The target was aspartate--tRNA ligase from Nocardia seriolae, possibly a single domain of it.

Target sequence: MVIHSPEVGDIEGLKRFNTALRTAFPDWHSTLEELVAEADRVAERWTGHGTQHGEFQGIPAAGRAVAVPGVVFYRVRDGRITEFRGSFDVFSLLGQLGALPVPAQ

Starting minibinder: MKKFKEAIKKIFKKHPKELPPEAIALLSVVVVKFRNQFGIDEKKLIKAKEKLIKELKKAKSSEEKIKLLEKFFEEYGGGDSDDFPFGGFNQ

Predicted structure:
Amino acid sequence: MVIHSPEVGDIEGLKRFNTALRTAFPDWHSTLEELVAEADRVAERWTGHGTQHGEFQGIPAAGRAVAVPGVVFYRVRDGRITEFRGSFDVFSLLGQLGALPVPAQ
Amino acid sequence: MKKFKEAIKKIFKKHPKELPPEAIALLSVVVVKFRNQFGIDEKKLIKAKEKLIKELKKAKSSEEKIKLLEKFFEEYGGGDSDDFPFGGFNQ
């Protein structure tokens, strides 16, 4: 399986990110918004949901709920997923957790 | 899984006598989601998918294909959840 996701790098990075996400957001789940398929390709548009109960990427938990958009494309060969390309709106996530730049003191 | 099931049904309605590659691709993603969501043995799911595909290729109507699909989702689908982040990889 080939991973084309700039937010996580490779499959081991994807596994580490998923583990960190589910640890900080134990109730994390996604809603499938749109689904298309053509030939050997499938594309999903989804919204990830969760409430922060643990530290995530250095951000302390304030109990904030988030709704984060994302997309993923799959290629399927011989009944197996052979490619994955996804994008997760990390900036939207950080903003919803209150981790916006504070320009002044 | 509701949107996956409905997308596959739509393909079955458009193609009553054949099994287009889009349907196989969608079913393959569904199997990965079932494995990840319910912890079902991978070998069992792969065999169940292969059996379903063989039955779908033999089916003579959209209605027969839809019944086969509904039975598959009933046996393995559990809840009506599309829950996994980033496509749900467990290799």

All the structures and binding effects here came from computation, not from measurement.

The first step put tyrosine in place of the binder's Ser28, isoleucine in place of Val29, leucine in place of Phe84 and alanine in place of Gln91. On the target, the serine had packed against Val76 and Gly79, the valine against Val42 and Tyr74, and the glutamine against Met1; the phenylalanine only grazed Arg22 and Ser30. The variant was a far poorer predicted binder, with no reliable pose. Tyrosine may have crowded the helix face, though no substitution was isolated.

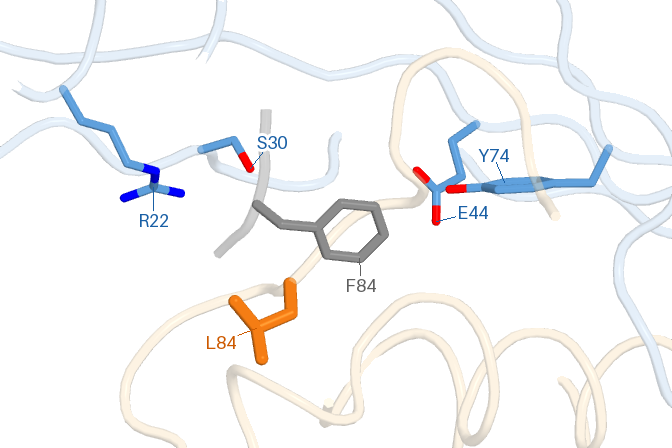
Leucine (orange) in place of binder Phe84 (gray), overlaid on the earlier pose near target Arg22, Ser30, Glu44 and Tyr74 (blue). These views use one predicted model apiece and draw its polar contacts as dashes; the text counts only contacts that most of the models share.

Next came arginine in place of the binder's Lys3, Leu26 and Gly87, with leucine in place of Ala25. Lys3 had rested on target Leu32 and Glu33, Ala25 on Asp40 and Val76, and Leu26 on Leu35, Ala37 and Val42, while Gly87 brushed Tyr74. By the model, binding became much less likely, and no dependable pose emerged. Burying a charge in that hydrophobic patch was one plausible cost.

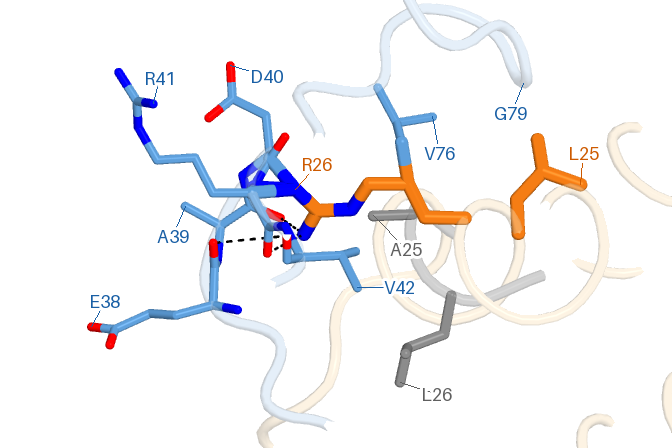
Arginine and leucine in place of binder Leu26 and Ala25, near target Asp40, Val42 and Val76.

The third step placed arginine, lysine, valine and methionine at binder Lys3, Ala25, Gly87 and Gln91, respectively, all with the contacts just described. This too was a far poorer predicted binder that could not be placed confidently. Enlarging Ala25 was a suspect, although both variants also shared Arg3 and the loss of Gly87.

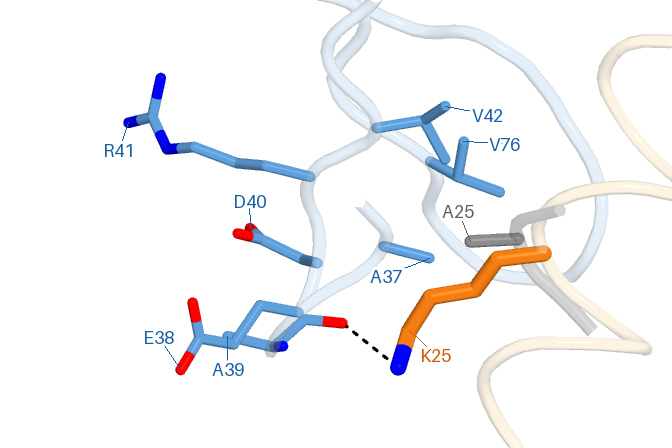
Lysine in place of binder Ala25, near target Ala39, Asp40 and Val76.

Asparagine in place of binder Pro85 altered a tail residue that skimmed target Asn18 and Trp28. The variant was about as likely to bind, by the model, and was not kept. Asparagine only brushed target Ser30, and binder Phe89 left target Phe84. The proline ring seemed dispensable.

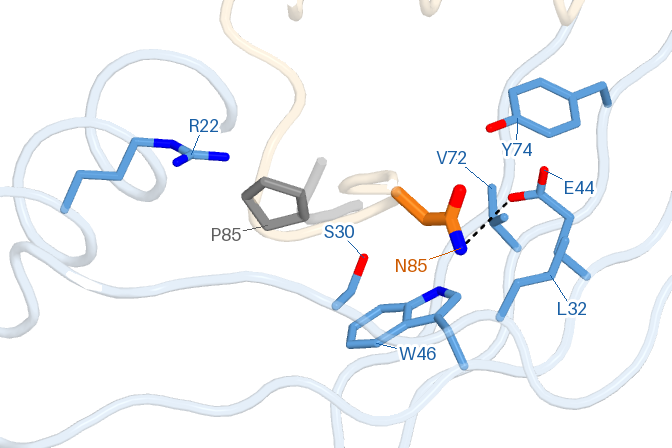
Asparagine in place of binder Pro85, near target Arg22, Ser30 and Leu32.

Proline in place of binder Phe4 removed a first-helix aromatic that lay against target Leu32, Leu35 and Glu44. The result was a poorer predicted binder. Proline still reached both leucines but not Glu44, and binder Glu22 lost its packing on target Ala39, though binder Val29 gained target Ile81. The smaller ring probably covered this surface less well.

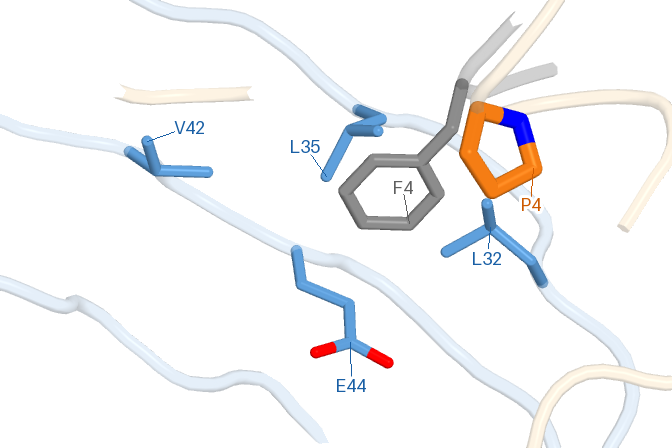
Proline in place of binder Phe4, near target Leu32, Leu35 and Glu44.

Alanine in place of binder Ser28 took away the hydroxyl of a second-helix residue facing target Val76 and Gly79. By the model, this design was more likely to bind, and it became the parent sequence. Alanine packed on Val76 alone, and binder Phe84 settled against target Leu32. A methyl group presumably suited the valine better than a hydroxyl, and alanine also favors a helix.

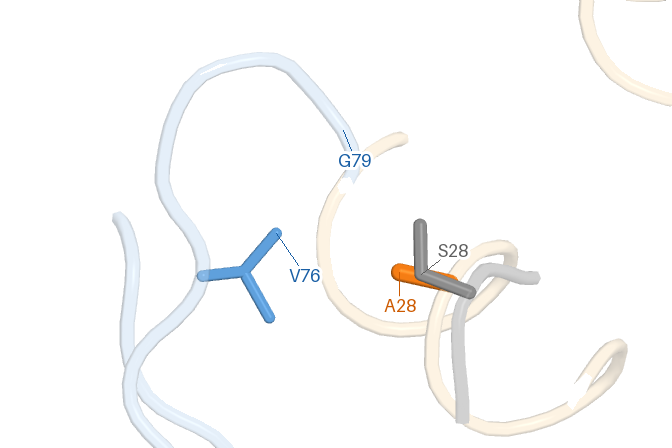
Alanine in place of binder Ser28, beside target Val76 and Gly79.

The seventh step put asparagine in place of the binder's own Gly79, a loop residue without steady target contact. It gave a comparable predicted binder, and the parent sequence stayed. Asparagine found no partner either, which probably explained the indifference, although binder Gln91 now packed on target Phe84.

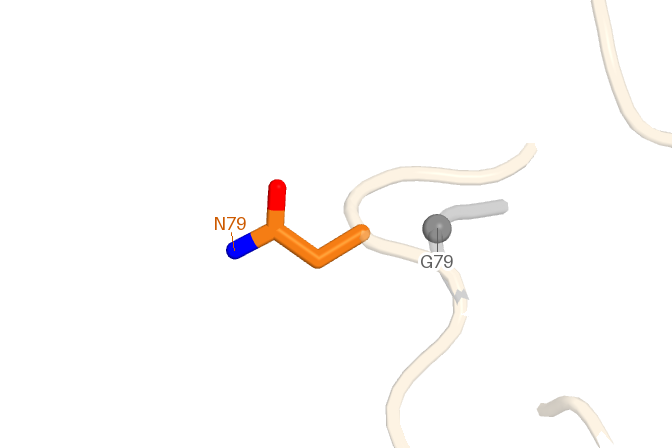
Asparagine in place of binder Gly79, with no target residue nearby.

Arginine in place of binder Glu22 came with tyrosine, alanine and isoleucine in place of Phe84, Gly88 and Gln91. Glu22 had packed along target Ala37, Glu38 and Ala39, making a backbone hydrogen bond to the last. Phe84 had a backbone bond to target Ser30 and lay on Leu32; the other two made glancing contacts. The model found binding no more or less likely, and the substitutions were dropped. Both backbone bonds survived, the new alanine reached target Phe17 and Asn18, and the isoleucine reached target Tyr74 and Phe84. Lost packing on target Ala39 may have offset these gains.

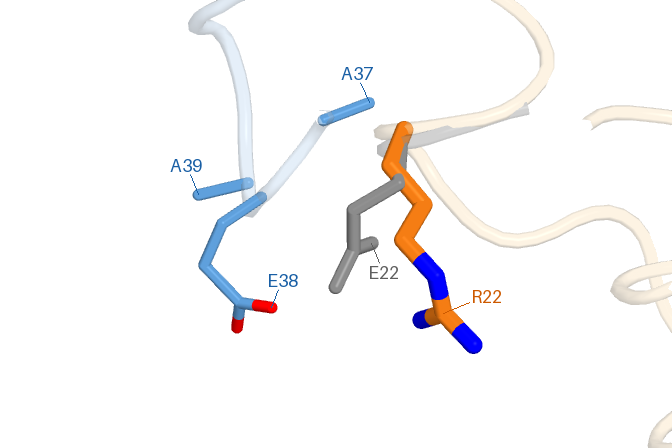
Arginine in place of binder Glu22, alongside target Ala37, Glu38 and Ala39.

Another step put asparagine, methionine, arginine and glutamate in place of binder Glu22, Leu26, Phe84 and Gln91. The first three held the contacts already described, while Gln91 grazed target Leu14. The combination was much less likely to bind, by the model. Asparagine and methionine kept most of the old contacts, but arginine lost target Ser30 and Leu32, and binder Asp82 and Asp83 lost hydrogen bonds to target Leu32 and Thr31. The tail's release from that strand was a likely cause.

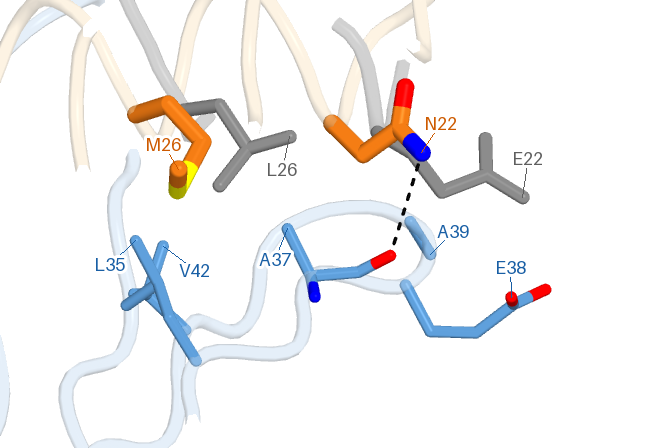
Asparagine and methionine in place of binder Glu22 and Leu26, near target Leu35, Ala37 and Val42.

Glutamine in place of binder Ala25 lengthened the side chain lying against target Asp40 and Val76. A far poorer predicted binder resulted. Glutamine kept both contacts and hydrogen-bonded to the backbone of target Ala39, but binder Pro21 and Glu22 lost their hold on that residue, including the backbone bond. The extra bulk apparently pried the start of the helix away.

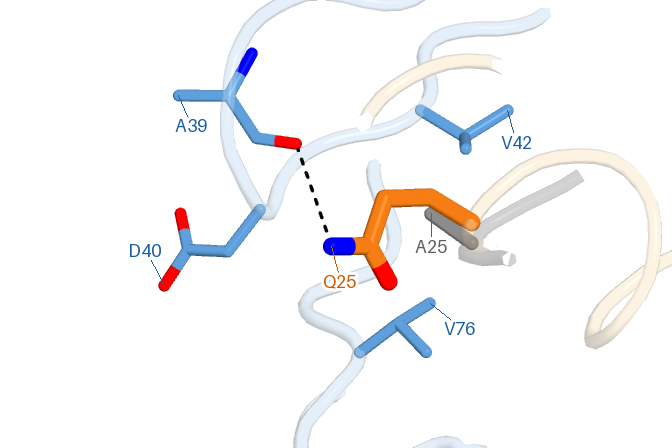
Glutamine in place of binder Ala25, near target Ala39, Asp40 and Val76.

Glutamate in place of binder Lys49 reversed the charge of a third-helix residue that hydrogen-bonded to the backbone of target Gly79. By the model, the variant was far less likely to bind. Glutamate made no lasting contact, and the pose shifted. A carboxylate cannot donate a hydrogen bond to a backbone carbonyl, so an anchor had probably gone.

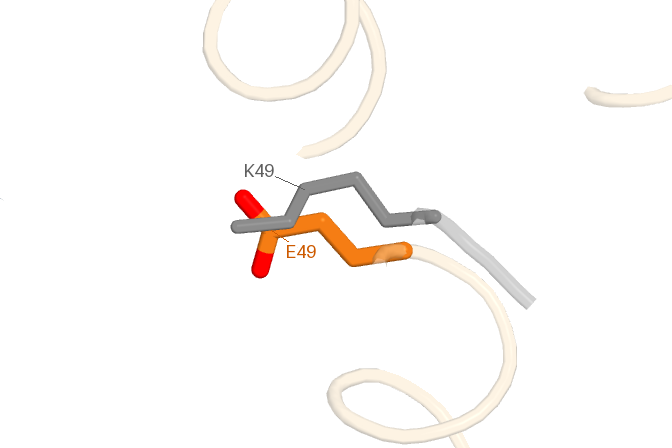
Glutamate in place of binder Lys49, the old binder overlaid on the new pose, with no target residue nearby.

The twelfth step put asparagine, arginine, aspartate and phenylalanine in place of binder Glu18, Lys49, Pro85 and Gln91. Apart from the lysine's bond to target Gly79, these had offered little: Pro85 brushed target His29, Gln91 brushed Leu14, and Glu18 had no steady partner. The variant was a much poorer predicted binder and lacked a trustworthy pose. Arginine can donate hydrogen bonds, so any fault there may have been geometric, but the cause remained unresolved.

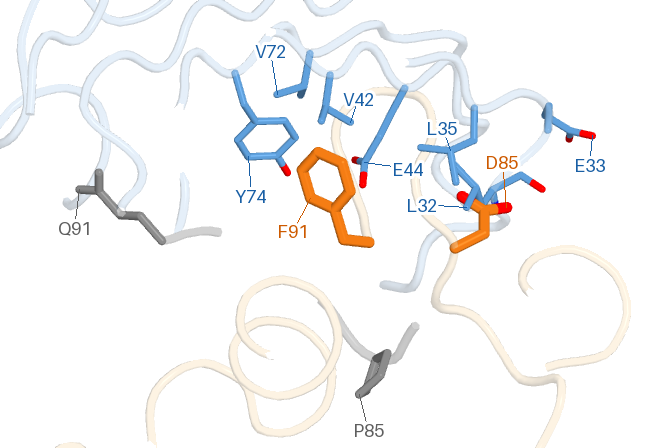
Phenylalanine and aspartate in place of binder Gln91 and Pro85, overlaid on the earlier pose near target Leu32, Glu44 and Tyr74.

Proline in place of binder Ala28 changed the residue resting on target Val76. Binding was far less likely, by the model, and no convincing pose remained. Lacking an amide hydrogen, proline probably distorted the helix at the center of the interface.

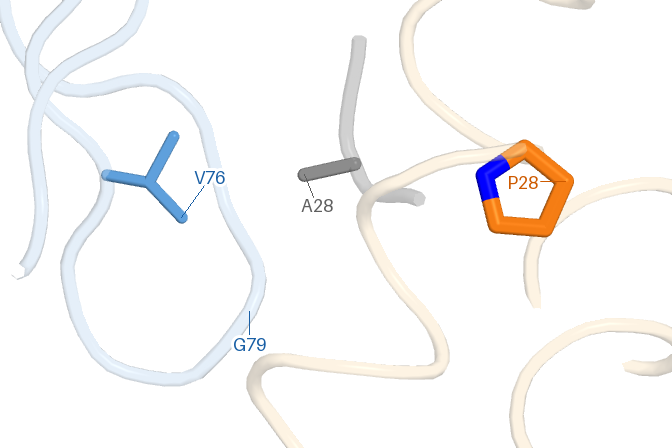
Proline in place of binder Ala28, overlaid on the earlier pose beside target Val76 and Gly79.

Tyrosine in place of binder Ala25 was then combined with serine in place of Phe84 and alanine in place of both Ile46 and Phe86. Ala25 had touched target Asp40 and Val76, and Phe84 target Ser30 and Leu32; Phe86 skimmed the surface around target Trp28, and Ile46 made no steady contact. This was a far poorer predicted binder, without a settled pose. Crowding at position 25 would fit the glutamine result, though removing three large hydrophobic side chains could also have mattered.

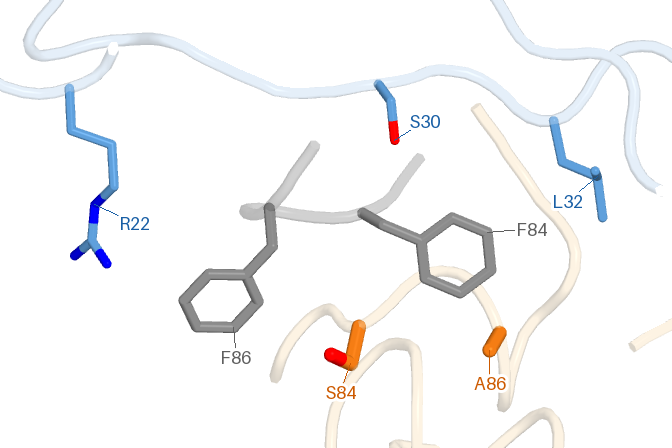
Alanine and serine in place of binder Phe86 and Phe84, overlaid on the earlier pose near target Arg22, Ser30 and Leu32.

The next step put phenylalanine, serine, leucine and isoleucine in place of binder Pro21, Asp82, Phe86 and Phe89. On the target, these had respectively packed on Ala39, made a backbone bond to Leu32, skimmed the Trp28 region and packed on Phe88. The model made binding much less likely. The pose shifted, and leucine and isoleucine found hydrophobic partners, including target Leu14, but binder positions 3, 82 and 83 lost their hydrogen bonds to target Leu32 and Thr31. New packing seemingly could not replace the strand pairing.

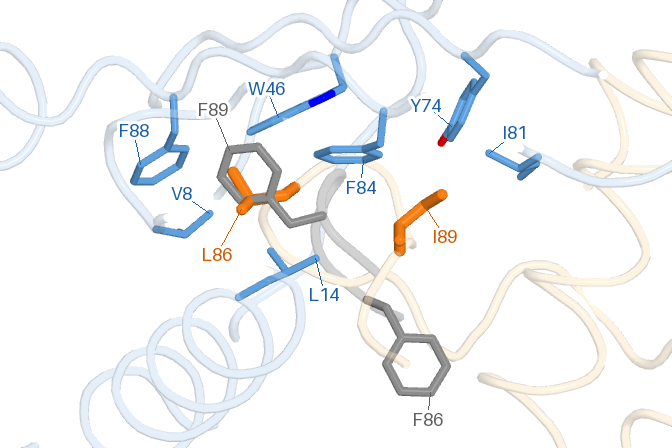
Isoleucine and leucine in place of binder Phe89 and Phe86, near target Leu14, Trp46 and Phe84.

Tryptophan in place of both binder Ala7 and Pro85 came with leucine in place of Asp82 and Phe86. Ala7 had just reached target Leu35, Asp82 was backbone-bonded to target Leu32, and the other two lightly touched the His29 region. The outcome was a far poorer predicted binder with no credible pose. Two indole rings may have been too bulky, but there were no contacts to confirm this.

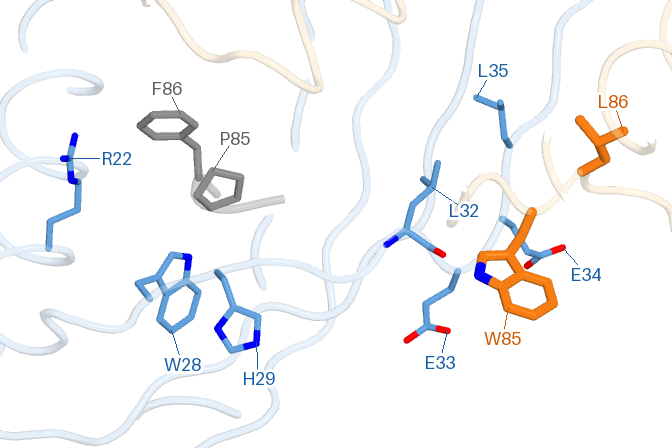
Leucine and tryptophan in place of binder Phe86 and Pro85, overlaid on the earlier pose near target Trp28, His29 and Leu32.

Leucine in place of binder Ala7 came with glutamate, arginine and histidine in place of Asp83, Pro85 and Asn90. Asp83 had hydrogen-bonded to target Thr31, while the others grazed target Leu35, His29 and Phe84, respectively. This design was a better predicted binder and became the parent sequence. Leucine packed on target Leu35 and Val36, glutamate added packing to its bond with Thr31, and binder Phe86 gained a backbone bond to target Ser30. Arginine and histidine stayed peripheral. Fuller packing and strand pairing plausibly helped, though the credit belonged to the set.

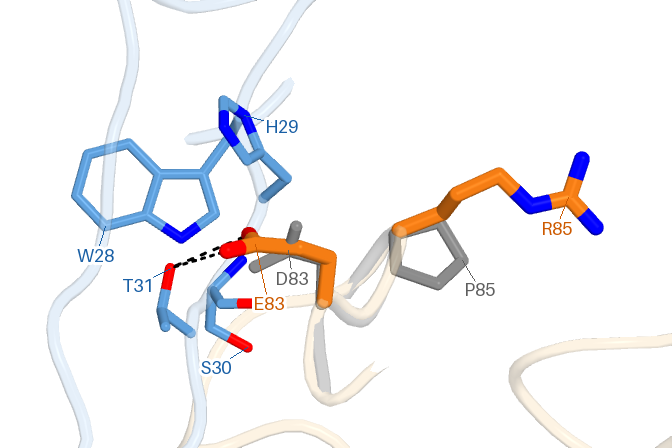
Glutamate and arginine in place of binder Asp83 and Pro85, near target His29, Ser30 and Thr31.

Methionine in place of binder Leu7 changed the side chain covering target Leu35 and Val36. The variant was much less likely to bind, by the model. Methionine scarcely reached Leu35, and the pose moved, suggesting that leucine's branched shape mattered beyond its hydrophobicity.

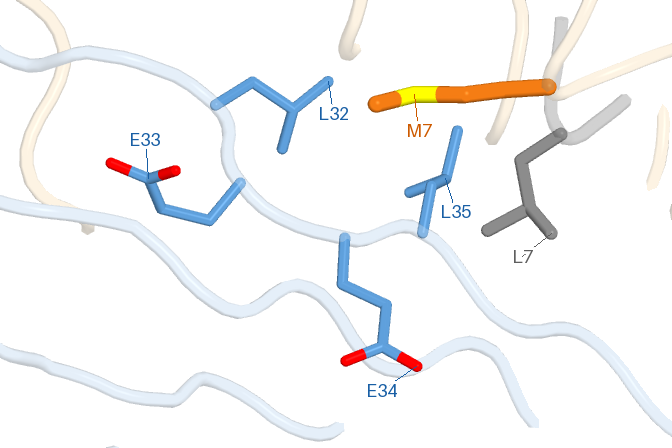
Methionine in place of binder Leu7, the old binder overlaid on the new pose near target Leu32 and Leu35.

Leucine in place of binder Ala25, this time alone, enlarged the residue against target Asp40 and Val76. It made a far poorer predicted binder, with no reliable pose. Since polar glutamine and nonpolar leucine each fared badly alone, size was the likely problem.

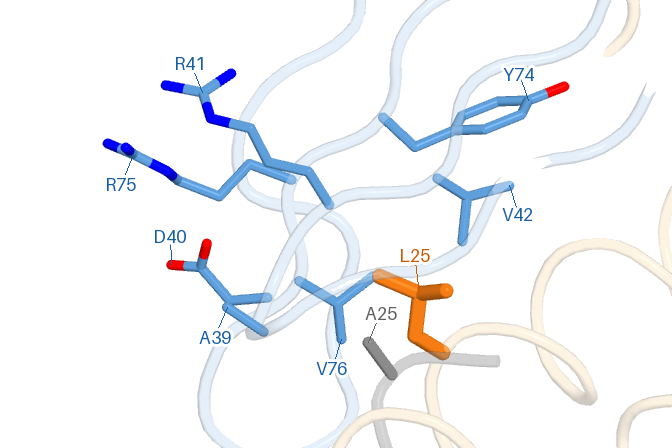
Leucine in place of binder Ala25, near target Asp40, Val42 and Val76.

The best design came from the seventeenth step and carried Leu7, Ala28, Glu83, Arg85 and His90. It was a far better predicted binder than the start, with a confidently modelled interface.

Final sequence: MKKFKELIKKIFKKHPKELPPEAIALLAVVVVKFRNQFGIDEKKLIKAKEKLIKELKKAKSSEEKIKLLEKFFEEYGGGDSDEFRFGGFHQ

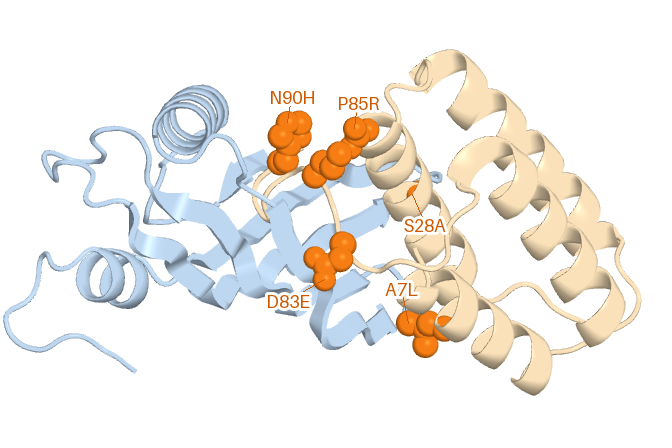
The final complex, target pale blue and binder pale orange, with side chains that differ from the start as orange spheres.

The predictions favored a binder whose second helix lay close to the target, with alanines at 25 and 28 against target Val76. Binder Leu26, Val29 and Val32 covered target Leu35, Val42, Tyr74 and Ile81, though none was tested alone. The first helix did best with phenylalanine at 4 and leucine at 7, over target Leu32, Leu35 and Val36. Binder Lys49 donated a hydrogen bond to target Gly79, and the untested Lys33 paired with target Glu44. In the tail, the model favored keeping the hydrogen bonds from binder positions 82, 83, 84 and 86 to target Ser30 through Leu32, with binder Phe89 in the hydrophobic patch around target Leu14, Phe17 and Trp46. It disfavored bulk at 25, proline at 4 or 28, methionine at 7 and a negative charge at 49, and extra hydrophobic contacts did not appear to repay the loss of strand pairing.